Substitutions in a minibinder against a putative pre-16S rRNA nuclease

The target was a putative pre-16S rRNA nuclease from Planctomycetota.

Target sequence: MTGRQAARWLAIDPGDKRIGVAAGSMPEGLAGPVDVVDAKPFDKAVARIIQLAAEYGAQGIVVGWPLNMDDTEGPQALDARKLAQTIAWACDLDVRLWDERLSSFTADQALKGTLTRQKRRARQDALAAAAILQDFFARNGAATAERIAKPR

Starting binder sequence: MDEEKKKLIEKIIKEMRRLLRLLYRIYNSKNYNGSDSRVAFIIRSAYQLLYWAYEFLEEEEKSDDDKIYLAYALVMMENYEKVLEELLKELEQ

Predicted starting complex, target first:
């Protein structure tokens, strides 16, 4: 039986103040901006993301993973991992980390969250999440991305 | 206004025209039932992206970040074009 349905995904672009949210689906490869969530307090942010996932019928959540240029986890990448782990432990969804450096539009080092983070607006946060999701779909992320382990 | 920002907005407008031409062909296909969720998603999202691109054009602050976000919008709309082309192929089977 090969009639498996397309997986619906939520993507999040974590930030200190705001978390951008996008939604999309796998066989179409569609991604588009959805919402922005306050990053604090942390427990309410997690709950809101899970609520949005339910509203959009998502079966997976991809969390942007801002690795250093040498492929190591800096403070922001570790924060993204903590968020992804917390979500994965609070719900039944497939939760993945996705290296956000890999789109054709992230090559400029000056733009990796250091130059203009304070000036980003809600629409920019949501657009960043949609870019993560589009790259995730284009590069077969559901099969290749690091899956966050659930607790036993 | 920055010439790179202006060129990106021009490309977004061109992509919107391409999407509208594909939508016209899809709606006029005899096999199209008028209710495909891909079409509804693309229409809503493409209009939102175009609207935000015009807001970037009218902002007083000139930021290098505007170009990266306009580029994101352009890439999404190019992908919508691919999805509509695939749908049109399905309808023409």
């Amino acid at each position: 039986m090969t009639g498996r349905q397309a997986a619906r995904w939520l993507a999040i672009d974590p930030g200190d103040k705001r978390i951008g949210v996008a939604a999309g689906s796998m066989p179409e490869g569609l991604a588009g901006p959805v919402d922005v969530v306050d990053a604090k307090p942390f427990d309410k942010a997690v709950a809101r993301i899970i609520q949005l996932a339910a509203e959009y019928g998502a079966q997976g959540i991809v969390v942007g993973w801002p690795l250093n240029m040498d492929d190591t986890e800096g403070p922001q990448a570790l924060d993204a991992r903590k968020l992804a782990q917390t979500i994965a432990w609070a719900c039944d969804l497939d939760v993945r980390l996705w290296d956000e450096r890999l789109s054709s539009f992230t090559a400029d080092q000056a733009l990796k969250g250091t130059l203009t983070r304070q000036k980003r607006r809600a629409r920019q946060d949501a657009l960043a999440a949609a870019a993560i999701l589009q790259d995730f779909f284009a590069r077969n992320g559901a099969a290749t991305a690091e899956r966050i382990a659930k607790p036993r | 206004m920055d010439e790179e920002k202006k060129k990106l907005i021009e490309k977004i407008i061109k992509e919107m025209r391409r999407l509208l031409r594909l939508l016209y062909r899809i709606y006029n296909s005899k096999n199209y039932n008028g209710s495909d969720s891909r079409v509804a998603f693309i229409i809503r999202s493409a209009y939102q992206l175009l609207y935000w691109a015009y807001e970037f054009l009218e902002e007083e602050e000139k930021s290098d970040d505007d170009k990266i976000y306009l580029a994101y919008a352009l890439v999404m709309m190019e992908n919508y074009e691919k999805v509509l082309e695939e749908l049109l192929k399905e309808l023409e089977q």

All structures and outcomes were computed rather than measured, with each effect judged by comparing predicted interfaces.

In the first trial, the sequence containing glutamine 48 to tyrosine and serine 63 to aspartate was predicted to bind more tightly. On helix 2, Gln48 had lacked a steady partner, whereas Tyr48 lay against target Pro33, Arg123 and Ala126 and hydrogen-bonded to the Arg123 backbone. Loop residue Asp63 only grazed target Leu115. The ring offered a plausible explanation, though neither substitution was tested alone. Both entered the running best.

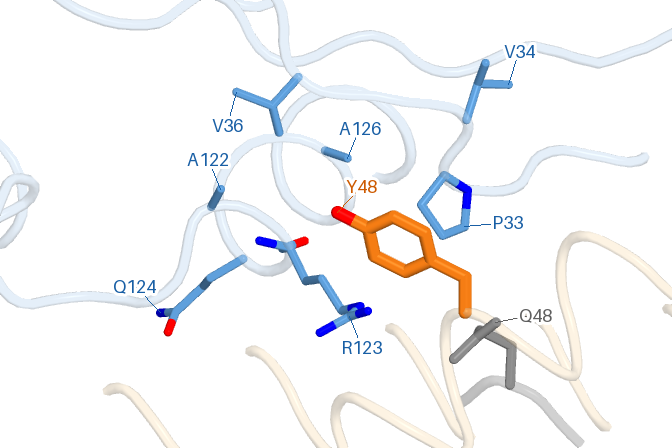
Glutamine 48 to tyrosine near target Pro33, Arg123 and Ala126, with the old side chain gray, the new one orange and target residues blue. Each close-up shows one of several predicted models, with close polar atoms joined by dashes; the text follows the consensus of the predictions, so the two can differ.

Under valine 39 to glutamine and tyrosine 48 to arginine, predicted affinity went up sharply. Position 39, also on helix 2, had no steady contact before or after. Arg48 rested against target Val34 and hydrogen-bonded to its backbone. The binder also shifted, its Arg38 forming a salt bridge with target Glu28 and its Phe41 moving onto target Arg8 and Gly24, so the gain may have reflected the whole new arrangement. Both substitutions were carried forward.

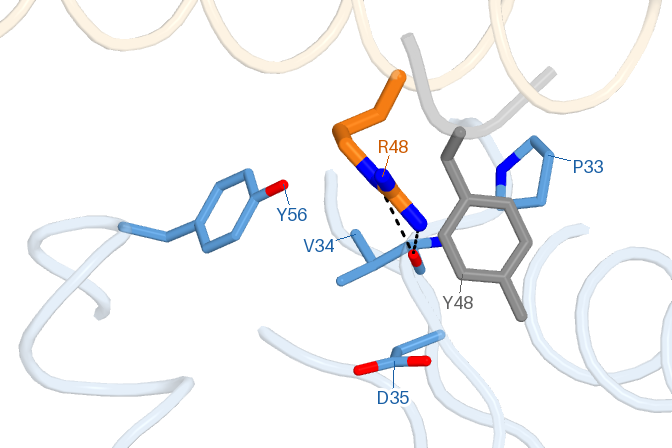
Tyrosine 48 to arginine near target Pro33 and Val34, with the old binder superimposed on the new pose.

Modelled binding, given phenylalanine 41 to leucine and valine 83 to proline, dropped steeply. The smaller Leu41 kept target Arg8, Gly24 and Tyr56 but lost Ala23 and Ser25. Pro83 retained valine's contacts with target Glu28 and Leu30, although proline may have strained helix 3. Either change could have been responsible, and neither was kept.

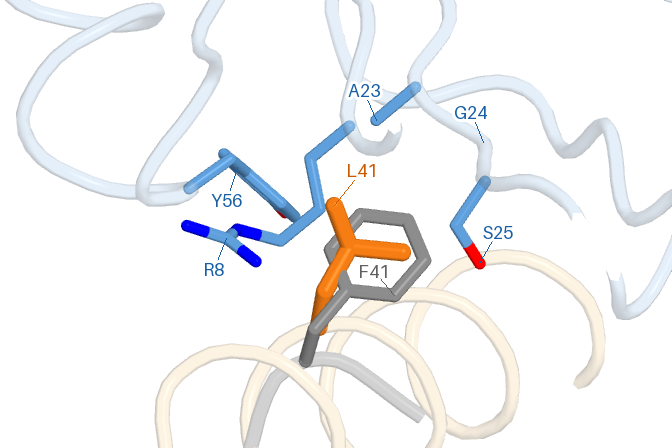
Phenylalanine 41 to leucine near target Arg8, Ala23, Gly24, Ser25 and Tyr56.

With leucine 49 to aspartate and aspartate 66 to tyrosine, the modelled complex seemed far more loosely bound, and the pair was discarded. The binder could not be placed reliably, leaving its new contacts unknown. Leu49 on helix 2 had covered target Pro33, a nonpolar contact probably ill suited to a charge. Asp66 on helix 3 had formed a salt bridge with target Arg121 and a hydrogen bond with Gln124.

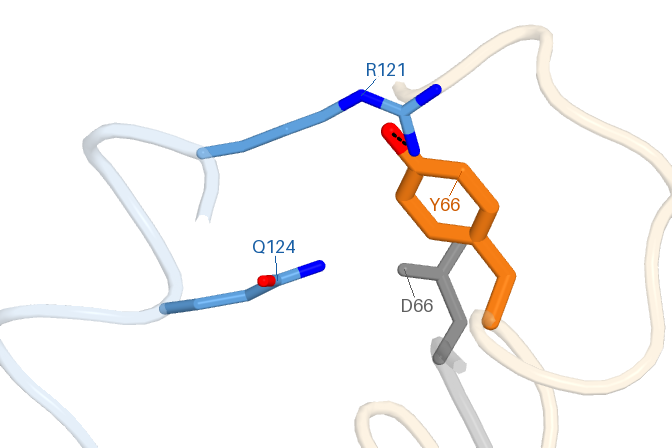
Aspartate 66 to tyrosine, with target Arg121 and Gln124.

For predicted binding, the pairing of lysine 11 to glutamate and aspartate 66 to alanine was inconsequential, and the running best stood. Position 11 on helix 1 had no steady partner either way. Ala66 gave up both polar links, but new ones, from binder Arg48 to target Asp35 and binder Glu60 to target Gln124, may have compensated.

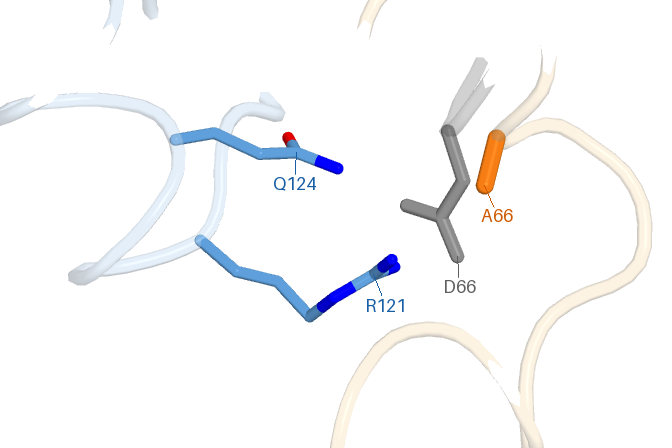
Aspartate 66 to alanine, with target Arg121 and Gln124.

The sequence containing arginine 48 to valine and tyrosine 69 to histidine was predicted to bind far more loosely and was set aside. Val48 still touched target Val34 but lost the backbone hydrogen bond. On helix 3, His69 kept tyrosine's contacts with target Phe105, Gln124 and Leu127, while its hydrogen bond moved from Gln109 to Gln124. Nearby, binder Tyr72 lost bonds to target Asp108 and the Ser104 backbone.

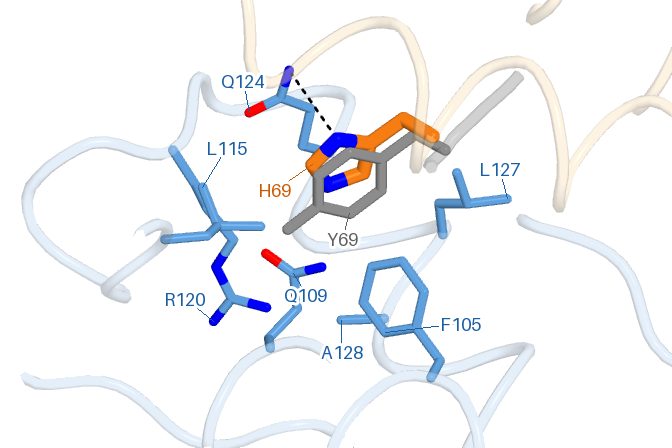
Tyrosine 69 to histidine near target Phe105, Gln109, Gln124 and Leu127.

Under tyrosine 69 to glycine and tyrosine 72 to methionine, computed affinity went down sharply. Gly69 merely brushed target Leu127. Met72 lay against target Phe105 and Leu127 but lacked tyrosine's hydrogen bonds to Ser104, Asp108 and the Phe105 backbone. Helix 3 thus gave up both packing and polar contacts, and neither substitution was retained.

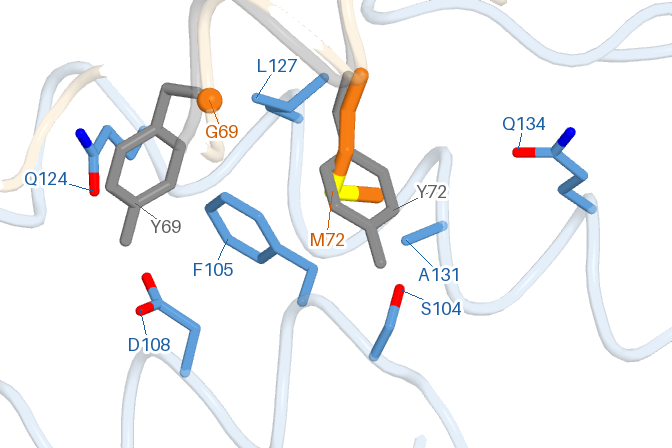
Tyrosine 72 to methionine and tyrosine 69 to glycine near target Ser104, Phe105, Asp108 and Leu127.

Predicted binding, given arginine 44 to tryptophan and phenylalanine 56 to leucine, fell greatly. On helix 2, Trp44 met target Tyr56 as arginine had, while Leu56 exchanged glancing contacts with target Arg121 and Arg123 for packing against Leu127. These local changes explained little, though binder Glu59 and Asp66 also lost their salt bridges to target Arg121. The running best was unchanged.

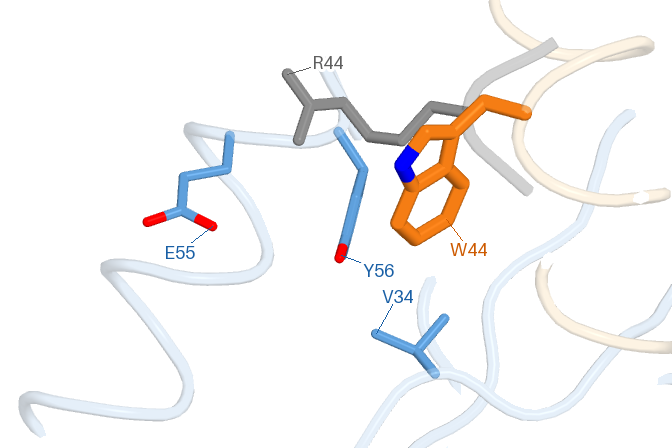
Arginine 44 to tryptophan near target Val34, Glu55 and Tyr56.

With arginine 48 to glutamate and tyrosine 80 to histidine, the predicted complex seemed more loosely bound. Glu48 left target Val34 and hydrogen-bonded to Tyr56, while His80 on helix 3 kept tyrosine's contact with target Leu30. Losing the backbone bond at Val34 may have contributed. Neither substitution was kept.

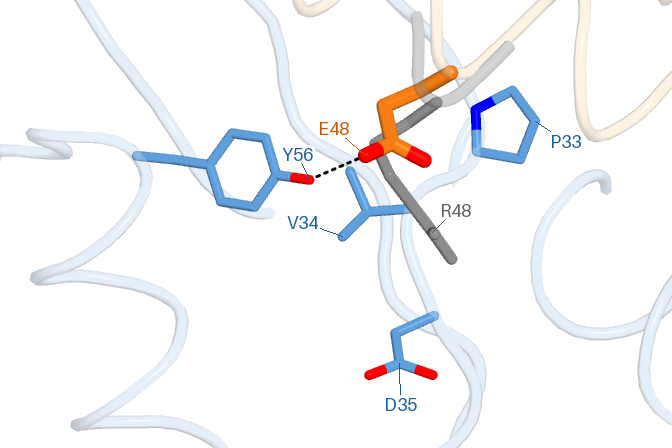
Arginine 48 to glutamate near target Val34, Asp35 and Tyr56.

For modelled binding, combining tyrosine 69 to alanine with tyrosine 80 to histidine was very harmful. Ala69 reached only target Gln124, losing Phe105, Leu127 and the bond to Gln109, while His80 again stayed on target Leu30. A methyl group was probably too small to replace the ring. The pair was dropped.

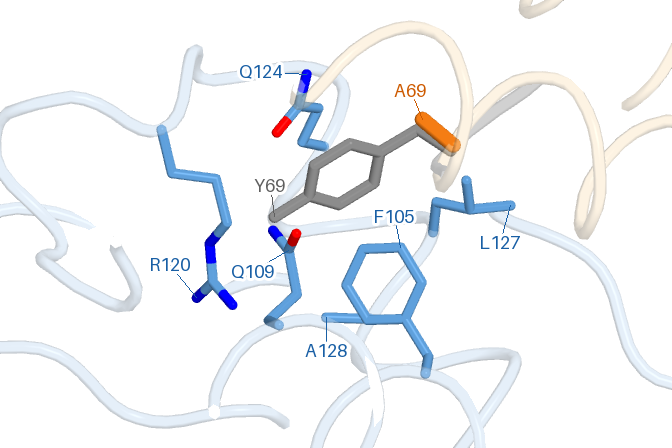
Tyrosine 69 to alanine near target Phe105, Gln109, Gln124 and Leu127.

The sequence containing tyrosine 69 to glycine and tyrosine 80 to histidine was predicted to bind much more loosely and was not retained. His80 still met target Leu30, but Gly69 only skimmed target Gln124 and Leu127. The disturbance reached helix 2, where binder Phe41 and Arg44 both left target Tyr56.

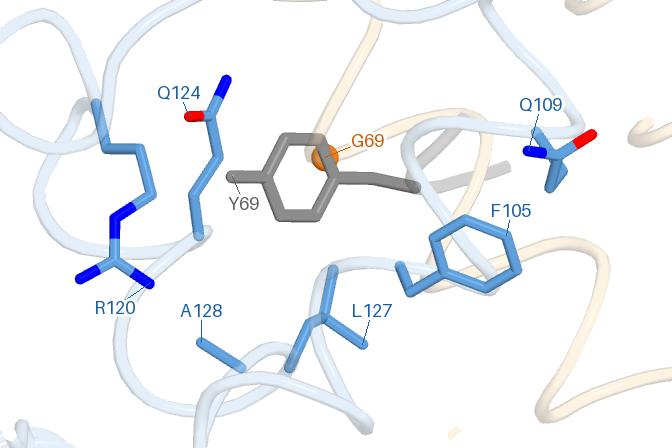
Tyrosine 69 to glycine near target Phe105, Gln124 and Leu127.

Under arginine 48 to valine and valine 75 to threonine, expected affinity went down, and the running best stood. Position 75 on helix 3 grazed target Gln134 either way, and Val48 again lacked the hydrogen bond to target Val34. The decline was smaller than when Val48 accompanied His69, suggesting that the histidine had added to that earlier loss.

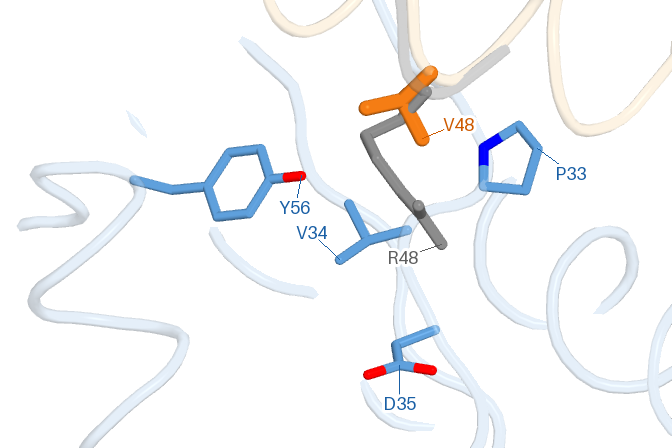
Arginine 48 to valine near target Pro33, Val34 and Asp35.

Computed binding, given isoleucine 68 to lysine alone, dropped steeply. Ile68 on helix 3 had lain against target Phe105 and Lys112. Lysine instead formed a salt bridge with target Asp108, and binder Tyr72 lost its hydrogen bonds to target Ser104 and Phe105. The new charge pair apparently could not repay those losses, and isoleucine stayed.

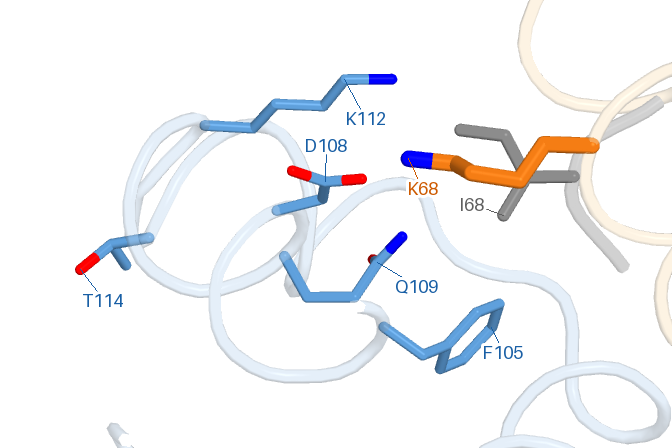
Isoleucine 68 to lysine near target Phe105, Asp108 and Lys112.

With tyrosine 69 to glycine alone, the modelled complex seemed far more loosely bound. Only a faint contact with target Leu127 remained at that position, and binder Tyr72 lost its bonds to the target backbone. This substitution was therefore sufficient for a large loss, probably by removing the ring's packing and perhaps by loosening the helix. Tyrosine was retained.

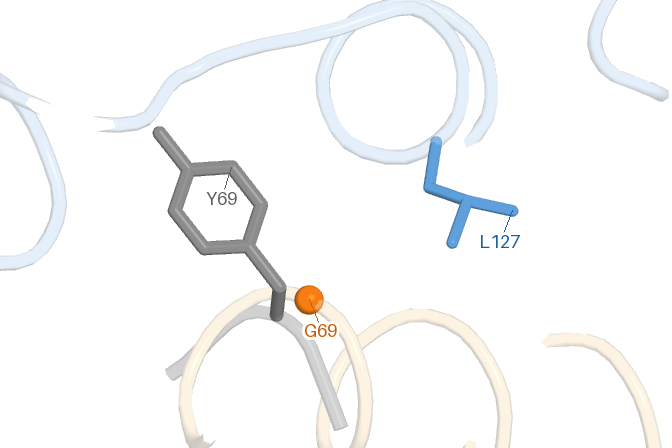
Tyrosine 69 to glycine near target Leu127, with the old binder superimposed on the new pose.

For predicted binding, glutamate 59 to alanine was beneficial. This loop residue surrendered salt bridges to target Arg121 and Arg123 while still resting against Arg123. Meanwhile binder Trp52 lost target Leu127 and its bond to the Arg123 backbone, but gained Val34, Asp35 and a bond to the Val34 backbone. The smaller side chain may have allowed a better fit nearby. Ala59 joined the running best.

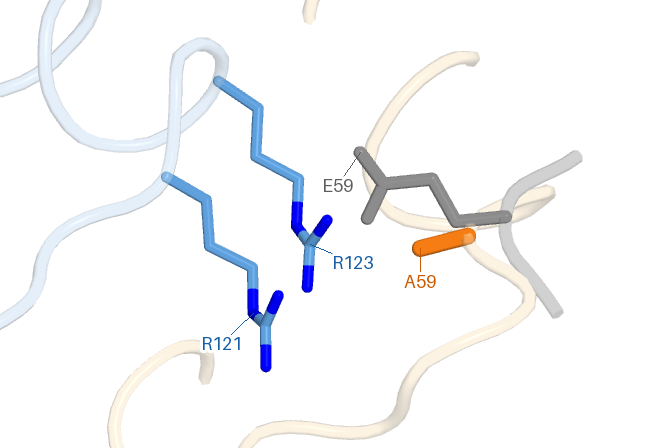
Glutamate 59 to alanine near target Arg121 and Arg123.

The sequence containing glutamate 60 to threonine was predicted to bind more loosely. Neither residue at this loop position touched the target steadily, but binder Trp52 lost its new contacts with target Val34 and Asp35, suggesting an indirect effect through the loop's shape. Glutamate stayed.

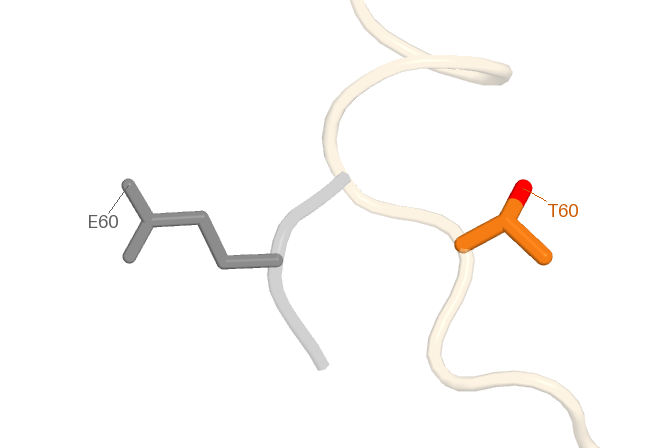
Glutamate 60 to threonine, with the old binder superimposed on the new pose and no target residue near enough to draw.

Under glutamate 60 to threonine and isoleucine 68 to lysine, predicted affinity went down sharply. Ile68 had by then rested against target Asp108 and Gln109, whereas Lys68 scarcely reached target Gln109 and Lys112. Thr60 again had no steady partner, and binder Trp52 lost the same contacts. Each substitution had been unfavorable alone, and neither was kept.

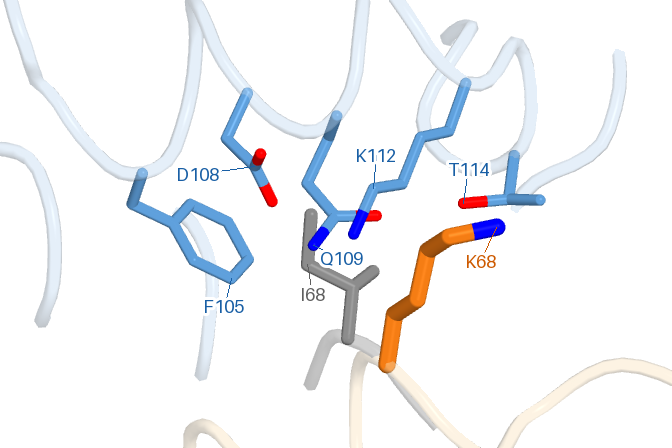
Isoleucine 68 to lysine near target Asp108, Gln109 and Lys112.

The best design overall carried valine 39 to glutamine, glutamine 48 to arginine, glutamate 59 to alanine and serine 63 to aspartate. It was predicted to bind far more tightly than the starting binder, and its interface was modelled with confidence.

Final binder sequence: MDEEKKKLIEKIIKEMRRLLRLLYRIYNSKNYNGSDSRQAFIIRSAYRLLYWAYEFLEAEEKDDDDKIYLAYALVMMENYEKVLEELLKELEQ

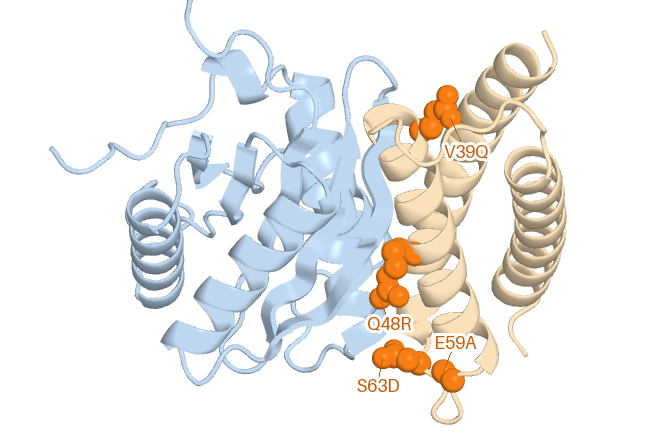
The whole final complex, with the target pale blue, the binder pale orange and side chains that differ from the start as orange spheres.

On the binder's helix 2, the predictions favored Arg48 and Trp52, large side chains able to pack against target Val34 and donate hydrogen bonds to its backbone. Aromatic Phe41 over the target strand at Ala23 to Ser25 and nonpolar Leu49 against target Pro33 also appeared useful, though both were changed only in pairs. On helix 3, the predictions favored nonpolar Ile68, a full tyrosine ring at 69 against target Phe105, Gln124 and Leu127, and Tyr72 hydrogen-bonded to target Ser104 and Asp108. In the loop they preferred alanine at 59 and glutamate at 60, while the binder's acidic Glu61, Asp63 and Asp66 paired with target Arg121 or Arg123. They disfavored small residues at 69, lysine at 68 and threonine at 60 and, less certainly, valine or glutamate at 48, aspartate at 49 and proline at 83. Preserving close packing and backbone hydrogen bonds appeared a better guide to predicted affinity than adding salt bridges.